An antibody Fv against a GIY-YIG domain-containing protein

Our target is a GIY-YIG domain-containing protein: MPARPTVYIMTNRPRGTLYVGVTGNLVRRVWEHRSHAMPGFTDRYNLEHLVWFEAHDRPGTAIQREKSLKRWRRQWKIELVEAHNPAWRDLWAQIAGP

Our starting antibody Fv: VH: QVQLQESGPGLVKPSETLSLTCTVSGFSLRDGQWHWVRQAPGKGLEWLGVIDYDGDTDYNTPFTSRLTISVDTSKNQFSLKLSSVTAADTAVYYCARSYNPYIDHWGQGTLVTVSS VL: EIVLTQSPDFQSVTPKEKVTITCRASQSVGNLLHWYQQKPDQSPKLLIKHASTLESGIPSRFSGSGSGTDFTLTINSLEAEDAATYYCQQTYIFPETFGQGTKLEIK

Co-folded model of the target and the binder:
């Protein structure tokens, strides 16, 4: 199945530092974050846990959704995560496994 | 009591720059996101863009080349500049606030007419 | 860009009637759909947030429903003061967009 454009949130701990991103390949991009394969914000703050994601049909829609979500206040991002993932579980196993 | 008040010239010549300021009282600019929305006479609402207190902006696509939104945190104000105006830019201009992802406060609105 | 299409564009209504205004989004906006009232020569005013949550101070005759793409604003016993133009707005996908408006007039 082709990968869907996806908006996602990474963190270091429950209610911790949040990073919003968008990608055409969620598994690869989250692996890159977890492996510190790229310098940047998530590498510097050790953001290795995937805690929320939302797949979209078109790359343009995902990009525009990410842009809207990045502007959200921190508390609203926390509430978004907790509505779908109240335990702040790392969702990596869910997307990476066969 | 929260109040947003637009100010600026009501008449602008074609090809010039429309410039407006919104003065915010009752909230710090840190306590929200700050929008410009306009309404041409007899028409609907058109979202122009948004700024937060640190100056980060997003503009609606048709306006990316002509629109500048800026903040002055020392005066608790934010501003709009729209360059190269035409008669199509004649509208009531509203400043507005969102704290959650919806507009919860609107300014009174100011009519700007583009005419020679 | 998400296009919001309201229906009807106009409605002439009798006081005390139930009025229903719809807003259809060109793609899902979840529940990030809001309703505003604009009386003649006034600024818009927030009525309903997040599809169905009534803003403080708004009369209980107003209600909202829907999710995804189809949303409804209902006025359960229209009063003369409700003559206004009503707009839906989505804040799910950048850029934020408004519907074209629905004008209600009193007979």
């Amino acid at each position: 199945m082709p990968a869907r454009p996806t908006v996602y949130i990474m963190t270091n701990r429950p209610r911790g530092t949040l990073y919003v991103g968008v990608t055409g390949n969620l598994v690869r991009r989250v692996w890159e974050h977890r492996s510190h394969a790229m310098p940047g914000f998530t590498d510097r703050y050790n953001l290795e846990h995937l805690v929320w994601f939302e797949a979209h049909d078109r790359p343009g829609t995902a990009i525009q959704r990410e842009k809207s979500l990045k502007r959200w206040r921190r508390q609203w991002k926390i509430e978004l995560v907790e509505a779908h993932n109240p335990a702040w579980r790392d969702l990596w196993a869910q997307i990476a496994g066969p | 009591q929260v109040q947003l008040q637009e100010s600026g010239p009501g008449l602008v010549k074609p090809s010039e720059t429309l410039s407006l300021t919104c003065t915010v009282s009752g909230f710090s600019l840190r306590d929200g996101q700050w929008h410009w929305v306009r309404q041409a006479p007899g028409k609907g609402l058109e979202w122009l863009g948004v700024i937060d207190y640190d100056g980060d902006t997003d503009y609606n696509t048709p306006f990316t080349s002509r629109l500048t939104i800026s903040v002055d945190t020392s005066k608790n104000q934010f501003s709009l500049k729209l360059s190269s105006v035409t008669a199509a830019d004649t509208a009531v201009y509203y400043c507005a606030r969102s704290y959650n992802p919806y507009i919860d406060h609107w300014g009174q609105g100011t009519l700007v007419t583009v005419s020679s | 860009e998400i296009v919001l299409t309201q229906s009807p564009d106009f409605q002439s209504v009798t006081p005390k009637e139930k009025v229903t205004i719809t807003c259809r989004a060109s793609q899902s906006v979840g529940n990030l759909l809001h309703w505003y009232q604009q009386k003649p020569d006034q600024s818009p005013k927030l009525l309903i947030k997040h599809a169905s949550t009534l803003e403080s101070g708004i009369p209980s005759r107003f209600s909202g429903s829907g999710s995804g793409t189809d949303f409804t604003l209902t006025i359960n016993s229209l009063e003369a003061e409700d003559a206004a133009t009503y707009y839906c707005q989505q804040t799910y996908i950048f850029p934020e967009t408004f519907g074209q408006g629905t004008k209600l007039e009193i007979k």

The site combines helical residues, including Gln64, Arg65, Lys67, Ser68, Arg71 and Trp76, with Glu54 on a strand and His56, Trp72 and Arg73 in loops. Antibody residues carry HC or LC for heavy or light chain, and unmarked residues are the target's. Numbering is sequential along each chain. Every structure and binding effect here is inferred by computation, and none is measured.

We begin with HC Gln33Glu/Asp56Glu/Asp58Asn and LC Thr53Lys. HC Gln33 hydrogen-bonds to the Arg71 backbone, both aspartates form salt bridges with Arg71, and HC Asp58 also pairs with Lys67. LC Thr53 has no lasting contact. The candidate ranks far worse than the start and cannot be placed reliably. Disturbing the partners of Arg71 is a plausible cause.

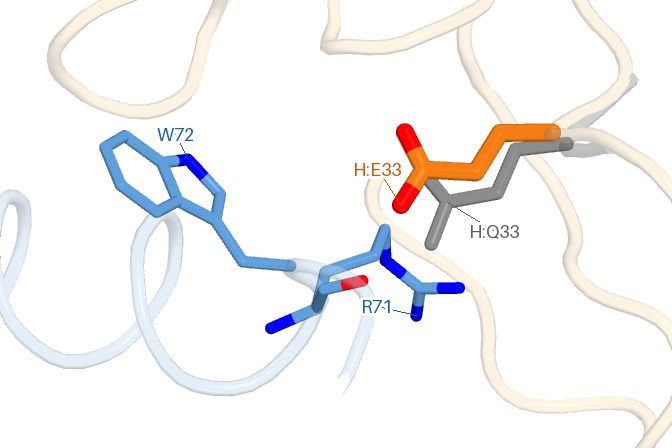
HC Gln33Glu near Arg71 and Trp72, overlaid on the earlier pose, with the old side chain gray, the new orange and target residues blue. These views use one predicted model apiece and draw its polar contacts as dashes; only those that persist from model to model count as bonds in the text.

LC Tyr92Asn replaces a ring that hydrogen-bonds to Glu54 and rests against Glu54, His56 and Arg65. This is predicted to be severely damaging, and no dependable complex emerges. Asparagine probably lacks the reach and breadth to span that patch.

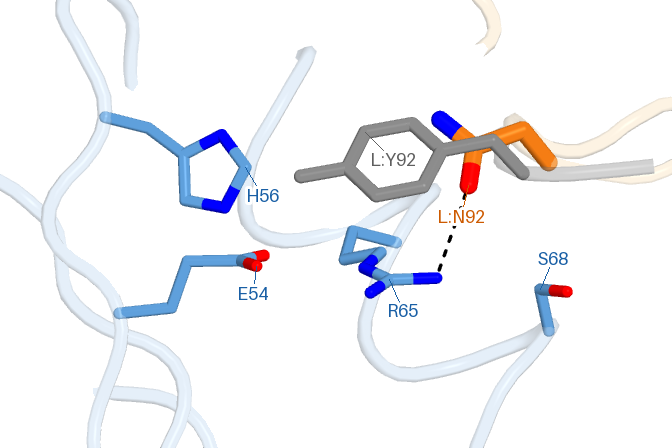
LC Tyr92Asn with Glu54, His56, Arg65 and Ser68.

Next come HC Leu29Ile/Gln33Glu/Asn100Leu and LC Leu32Trp. HC Leu29 has no regular partner, HC Gln33 holds Arg71, HC Asn100 hydrogen-bonds to Trp76, and LC Leu32 meets Trp72. We get a much poorer predicted binder, of uncertain orientation. Either the new charge or the added bulk could be responsible.

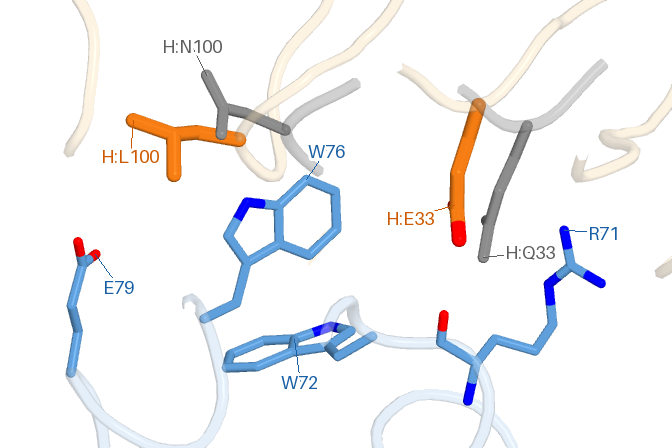
HC Gln33Glu/Asn100Leu with Arg71, Trp72 and Trp76.

HC Val50Leu/Asp52Thr/Thr57Arg/Asp58Glu alters the surroundings of Arg71, which the valine touches, the threonine grazes and both aspartates pair with. It ranks far worse, with no clear binding mode. Removing an acid and lengthening its neighbors may spoil the fit around the arginine.

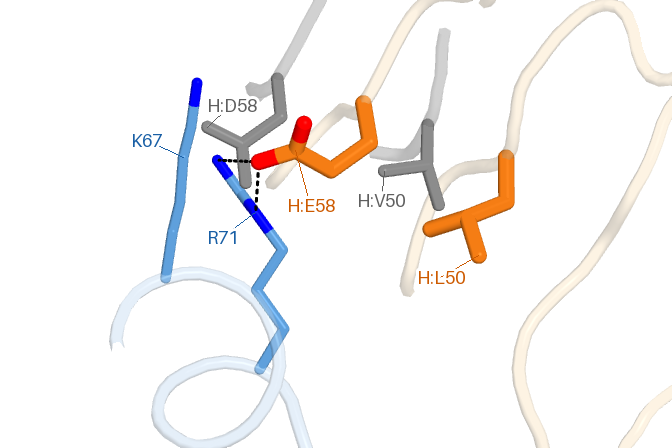
HC Asp58Glu/Val50Leu with Lys67 and Arg71.

Now consider HC Asp56Tyr/Asn100Trp with LC His50Val/Tyr92Ser. The aspartate pairs with Arg71, the asparagine and histidine lie against Trp76, and LC Tyr92 bonds to Glu54. The set is predicted to be very damaging, and its placement is unresolved. Losing LC Tyr92 might be enough to explain that.

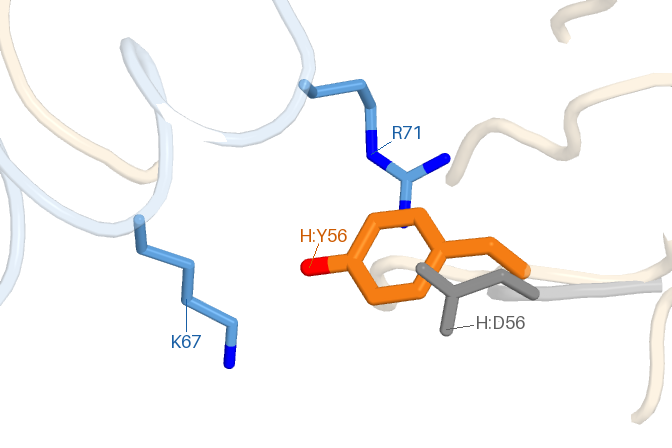
HC Asp56Tyr near Lys67 and Arg71, overlaid on the earlier pose.

In HC Leu29Ile/Thr57Ala with LC Ile93Gly, the main contacts at stake are those of LC Ile93 with Gln64 and Arg65. The candidate ranks better and becomes the current lead. The glycine only brushes Gln64 and Ser68, and the two HC positions stay peripheral. HC Tyr99 loses its hydrogen bond to Arg73, and LC Phe94 its packing against Gln64. Contacts do not explain the gain, though glycine may let the loop relax.

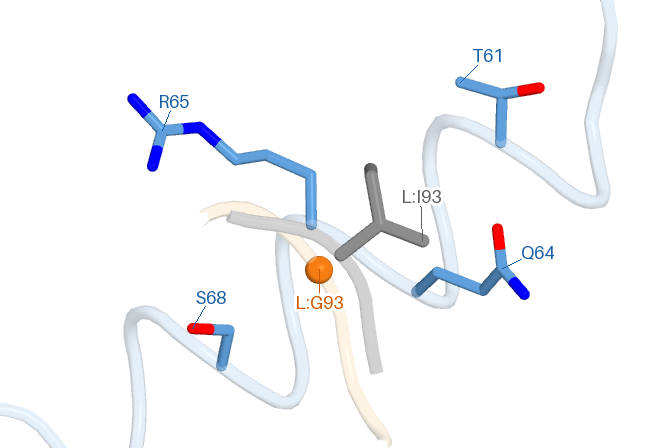
LC Ile93Gly with Thr61, Gln64, Arg65 and Ser68.

On that lead we try HC Asp58Ala/Tyr99Trp and LC Tyr92Arg. HC Asp58 bridges Lys67 and Arg71, HC Tyr99 leans on Arg73, and LC Tyr92 covers His56 and Arg65. This is a far poorer predicted binder, without a trustworthy structure. Removing an acid and adding a base probably suits this positive surface badly.

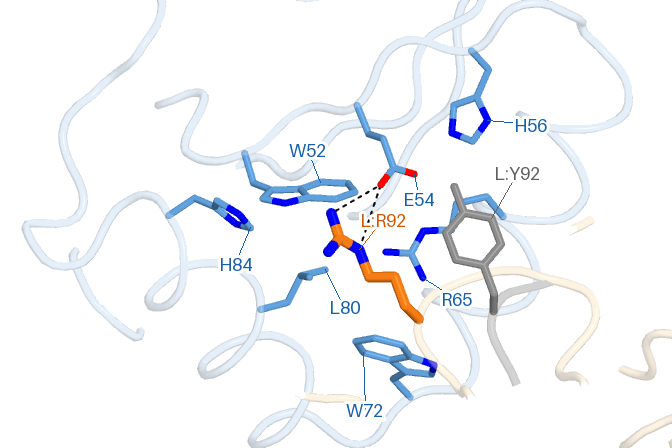
LC Tyr92Arg with Glu54, His56, Arg65 and Trp72.

LC Leu32Val shortens a side chain that lies against Trp72. The substitution is predicted to be advantageous, and we carry it forward. Valine keeps the contact, so perhaps a compact hydrophobic group simply fits more easily beside the indole.

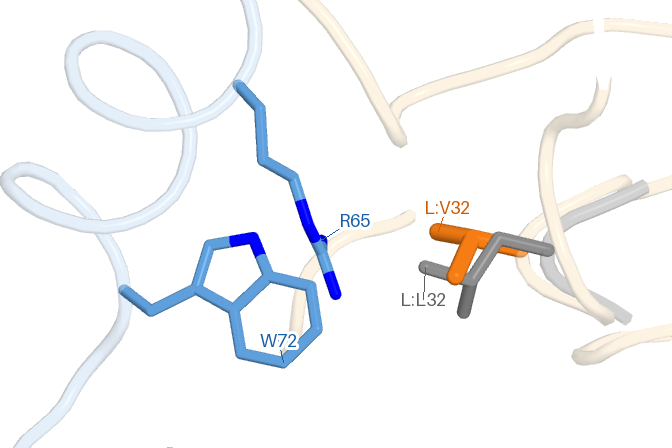
LC Leu32Val with Arg65 and Trp72.

Take HC Ile51Leu with LC Tyr92Asn/Phe94His. The isoleucine skims Arg71, the tyrosine bonds to Glu54, and the phenylalanine rests on Lys67 while its backbone bonds to Gln64. The candidate ranks far worse and finds no convincing position, consistent with LC Tyr92Asn alone.

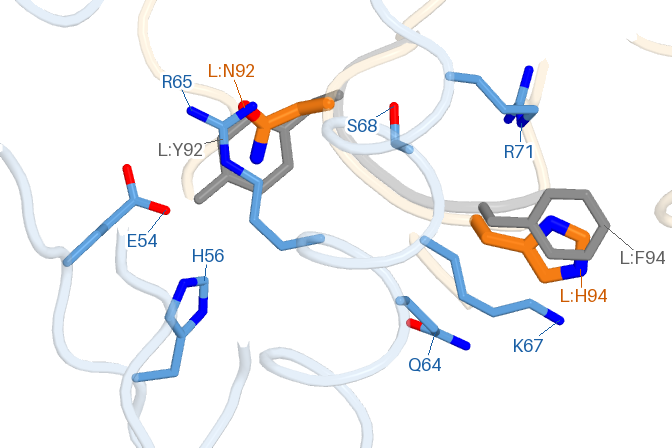
LC Tyr92Asn/Phe94His with Glu54, His56, Gln64, Arg65 and Lys67.

HC Gly32Ala/Asp56Ser/Ser98Ala/Tyr99Thr changes two residues without stable contacts, plus the aspartate paired with Arg71 and the tyrosine against Arg73. The result is a better predicted binder and becomes the current lead. HC Ser56 hydrogen-bonds to Arg71, the HC Thr99 backbone bonds to Trp76, and HC Gln33 gains packing against Arg73 and Trp76, while HC Asn100 largely lets go of Trp76. The loops may be settling differently around that tryptophan, but no single substitution can take the credit.

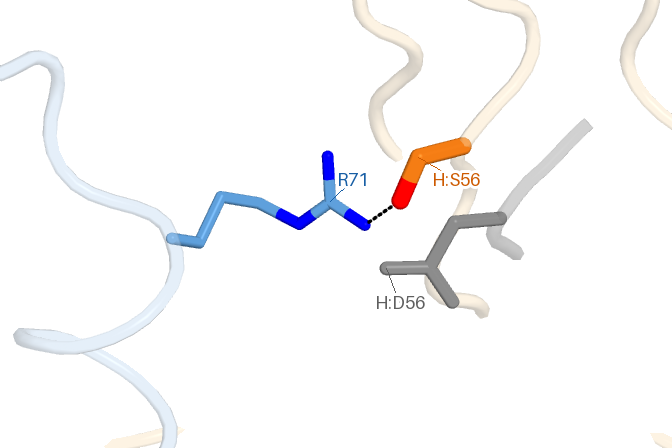
HC Asp56Ser with Arg71.

Here is HC Gln33Glu by itself. The glutamine bonds to the Arg71 backbone and lies against Arg73 and Trp76. The change is predicted to be strongly damaging. Glutamate gains a salt bridge with Arg71, but the backbone bond disappears and HC Asp52 switches from Arg71 to Arg73. An amide can donate a hydrogen bond where a carboxylate cannot, which apparently matters more here than matching charges.

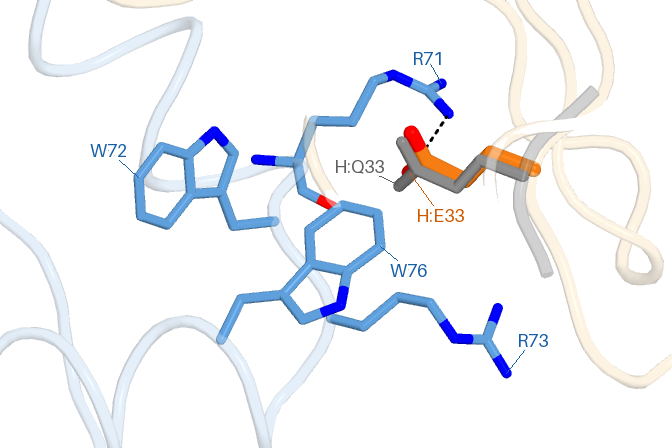
HC Gln33Glu with Arg71, Trp72, Arg73 and Trp76.

HC Ser56Gly/Asn100Asp/Pro101Asn replaces a serine bonded to Arg71, an asparagine grazing Trp76 and Glu79, and a proline nestled against Trp72 and Trp76. It ranks much worse, and its geometry is uncertain. Losing the proline's nonpolar ring could be costly, as could an acid near Glu79.

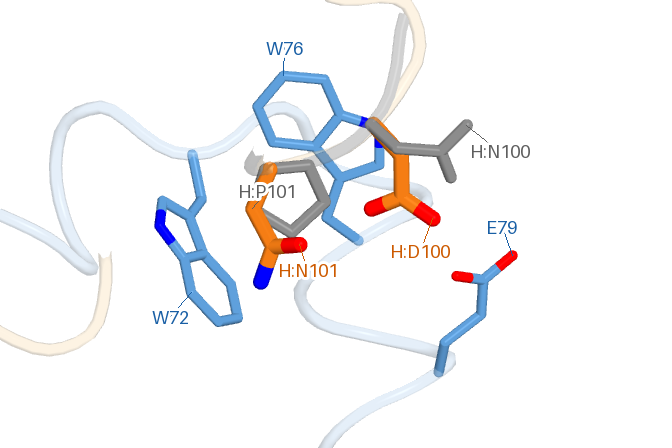
HC Pro101Asn/Asn100Asp with Trp72, Trp76 and Glu79.

HC Asn100Gly removes that same lightly engaged side chain near Trp76 and Glu79. This ranks better and joins the current lead. Glycine just brushes Trp76, and HC Gln33 regains packing against Arg71. Extra room or backbone freedom may help the neighbors settle.

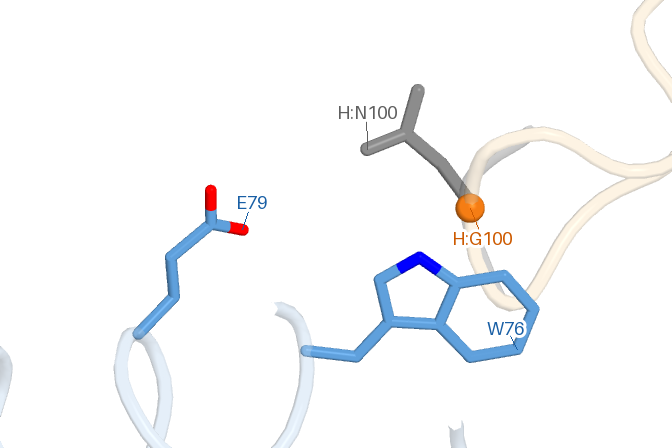
HC Asn100Gly with Trp76 and Glu79.

We turn to HC Thr99Val/Pro101Ser with LC Thr91Pro. The threonines make backbone hydrogen bonds, to Trp76 and Ser68 respectively, and HC Pro101 contacts both tryptophans. The combination is predicted to be highly damaging, leaving no reliable arrangement. A polar residue again replaces HC Pro101, though the new proline could also distort its loop.

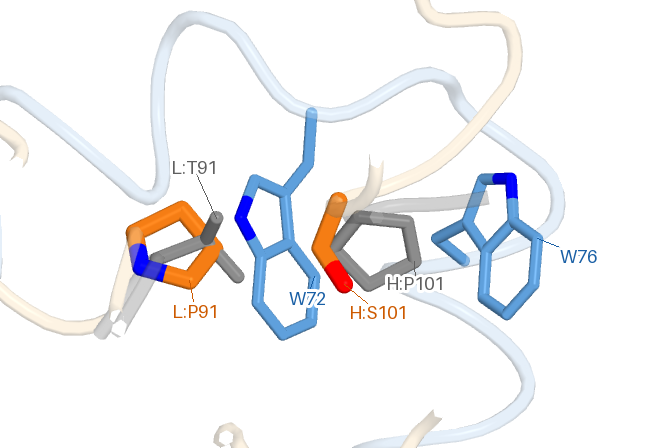
HC Pro101Ser and LC Thr91Pro with Trp72 and Trp76.

In HC Arg30Lys/Thr99Tyr with LC Val29Ala/Gly93Glu, the arginine skims Arg73, the threonine backbone bonds to Trp76, the valine has no steady partner, and the glycine grazes Gln64, Arg65 and Ser68. This makes a much poorer predicted binder. HC Tyr99 keeps the backbone bond and LC Glu93 lies against Gln64, so the contacts offer little explanation. Renewed bulk at those positions may strain the fit.

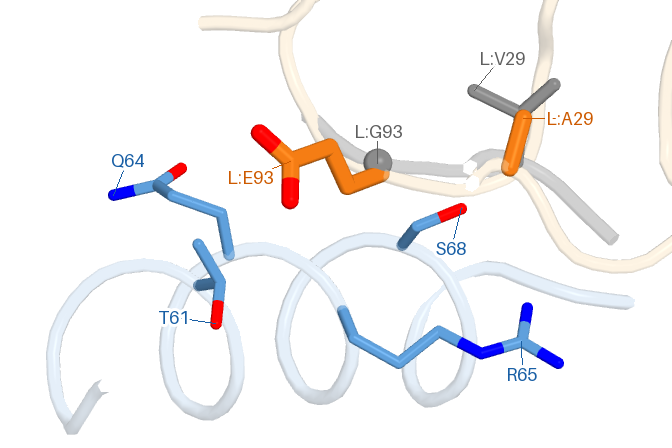
LC Gly93Glu/Val29Ala with Thr61, Gln64, Arg65 and Ser68.

LC Phe94Glu puts an acid where a ring rests on Lys67. It ranks worse. Glutamate keeps the backbone bond to Gln64 and forms a salt bridge with Lys67, but Arg71 loses its bonds to HC Ser56 and its packing with HC Gln33. The new ion pair seems not to repay those losses.

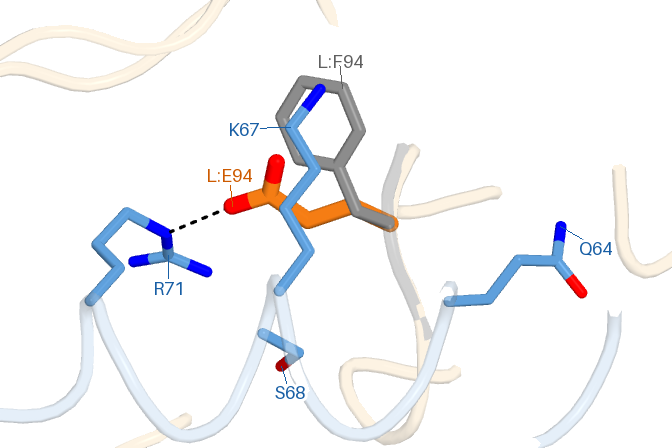
LC Phe94Glu with Gln64, Lys67, Ser68 and Arg71.

HC Gln33Glu/Thr99Tyr with LC Val32Tyr/Thr53Lys affects hydrogen bonds to Arg71 and Trp76, the valine against Trp72, and an unengaged LC threonine. The candidate ranks far worse. HC Glu33 again trades the backbone bond for a salt bridge, both tyrosines keep their predecessors' contacts, and HC Asp58 loses its pairing with Lys67. Given its effect alone, the glutamate is the likeliest cause.

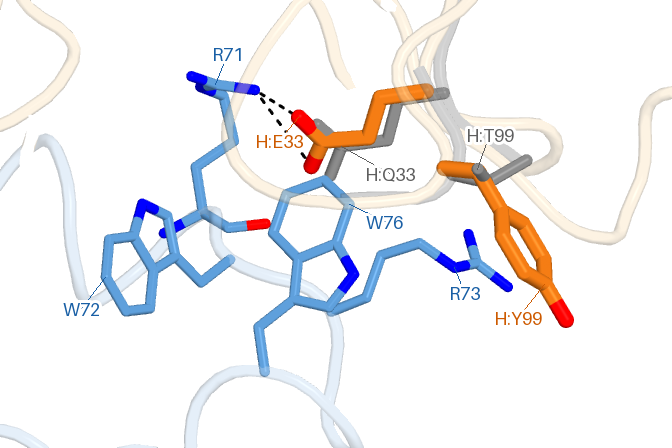
HC Gln33Glu/Thr99Tyr with Arg71, Trp72, Arg73 and Trp76.

HC Asp58Tyr exchanges the acid bridging Lys67 and Arg71 for a ring. It is predicted to be damaging. Tyrosine lies against Arg71 and LC Glu96 picks up a salt bridge to that arginine, but both original bridges vanish, along with the HC Ser56 bonds. A short acid serving both bases appears to fit better.

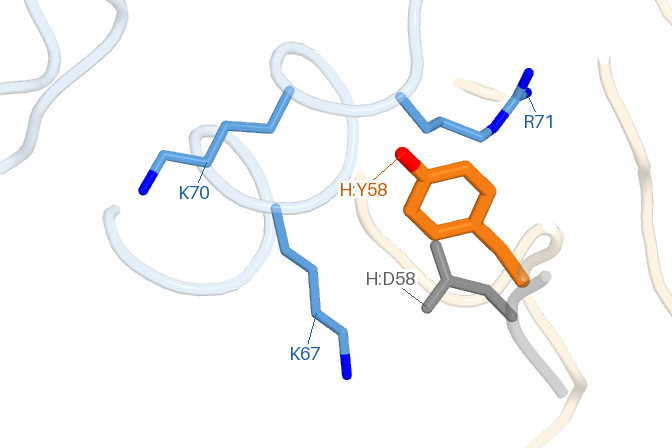
HC Asp58Tyr with Lys67, Lys70 and Arg71.

The best design overall therefore carries HC Leu29Ile/Gly32Ala/Asp56Ser/Thr57Ala/Ser98Ala/Tyr99Thr/Asn100Gly and LC Leu32Val/Ile93Gly. It ranks far better than the start, and its interface is confidently predicted.

Its sequence: VH: QVQLQESGPGLVKPSETLSLTCTVSGFSIRDAQWHWVRQAPGKGLEWLGVIDYDGSADYNTPFTSRLTISVDTSKNQFSLKLSSVTAADTAVYYCARATGPYIDHWGQGTLVTVSS VL: EIVLTQSPDFQSVTPKEKVTITCRASQSVGNVLHWYQQKPDQSPKLLIKHASTLESGIPSRFSGSGSGTDFTLTINSLEAEDAATYYCQQTYGFPETFGQGTKLEIK

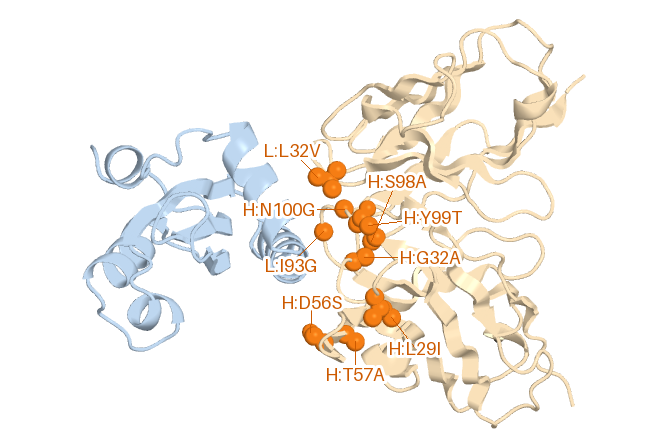
The final complex, with the target pale blue, the binder pale orange and side chains that differ from the start as orange spheres.

So what does this target want? The predictions favor surrounding Arg71 with aspartates at HC 52 and HC 58, which also reach Arg73 and Lys67 respectively, and with a neutral glutamine at HC 33 bonding to its backbone. They favor compact nonpolar partners for the tryptophans: HC Pro101 against Trp72 and Trp76, and LC Val32 against Trp72. They also favor two aromatic residues, LC Tyr92 across Glu54, His56 and Arg65, and LC Phe94 against Lys67.

Beside these anchors, the predictions prefer small residues, most clearly glycine at HC 100. Serine at HC 56, threonine at HC 99 and glycine at LC 93 have support only from grouped substitutions. The models argue against replacing LC Tyr92 or HC Asp58, and less directly against a polar residue at HC 101. They also disfavor glutamate at HC 33 or LC 94: even on this basic surface, a new salt bridge can accompany poorer predicted binding when the network around Arg71 is disturbed.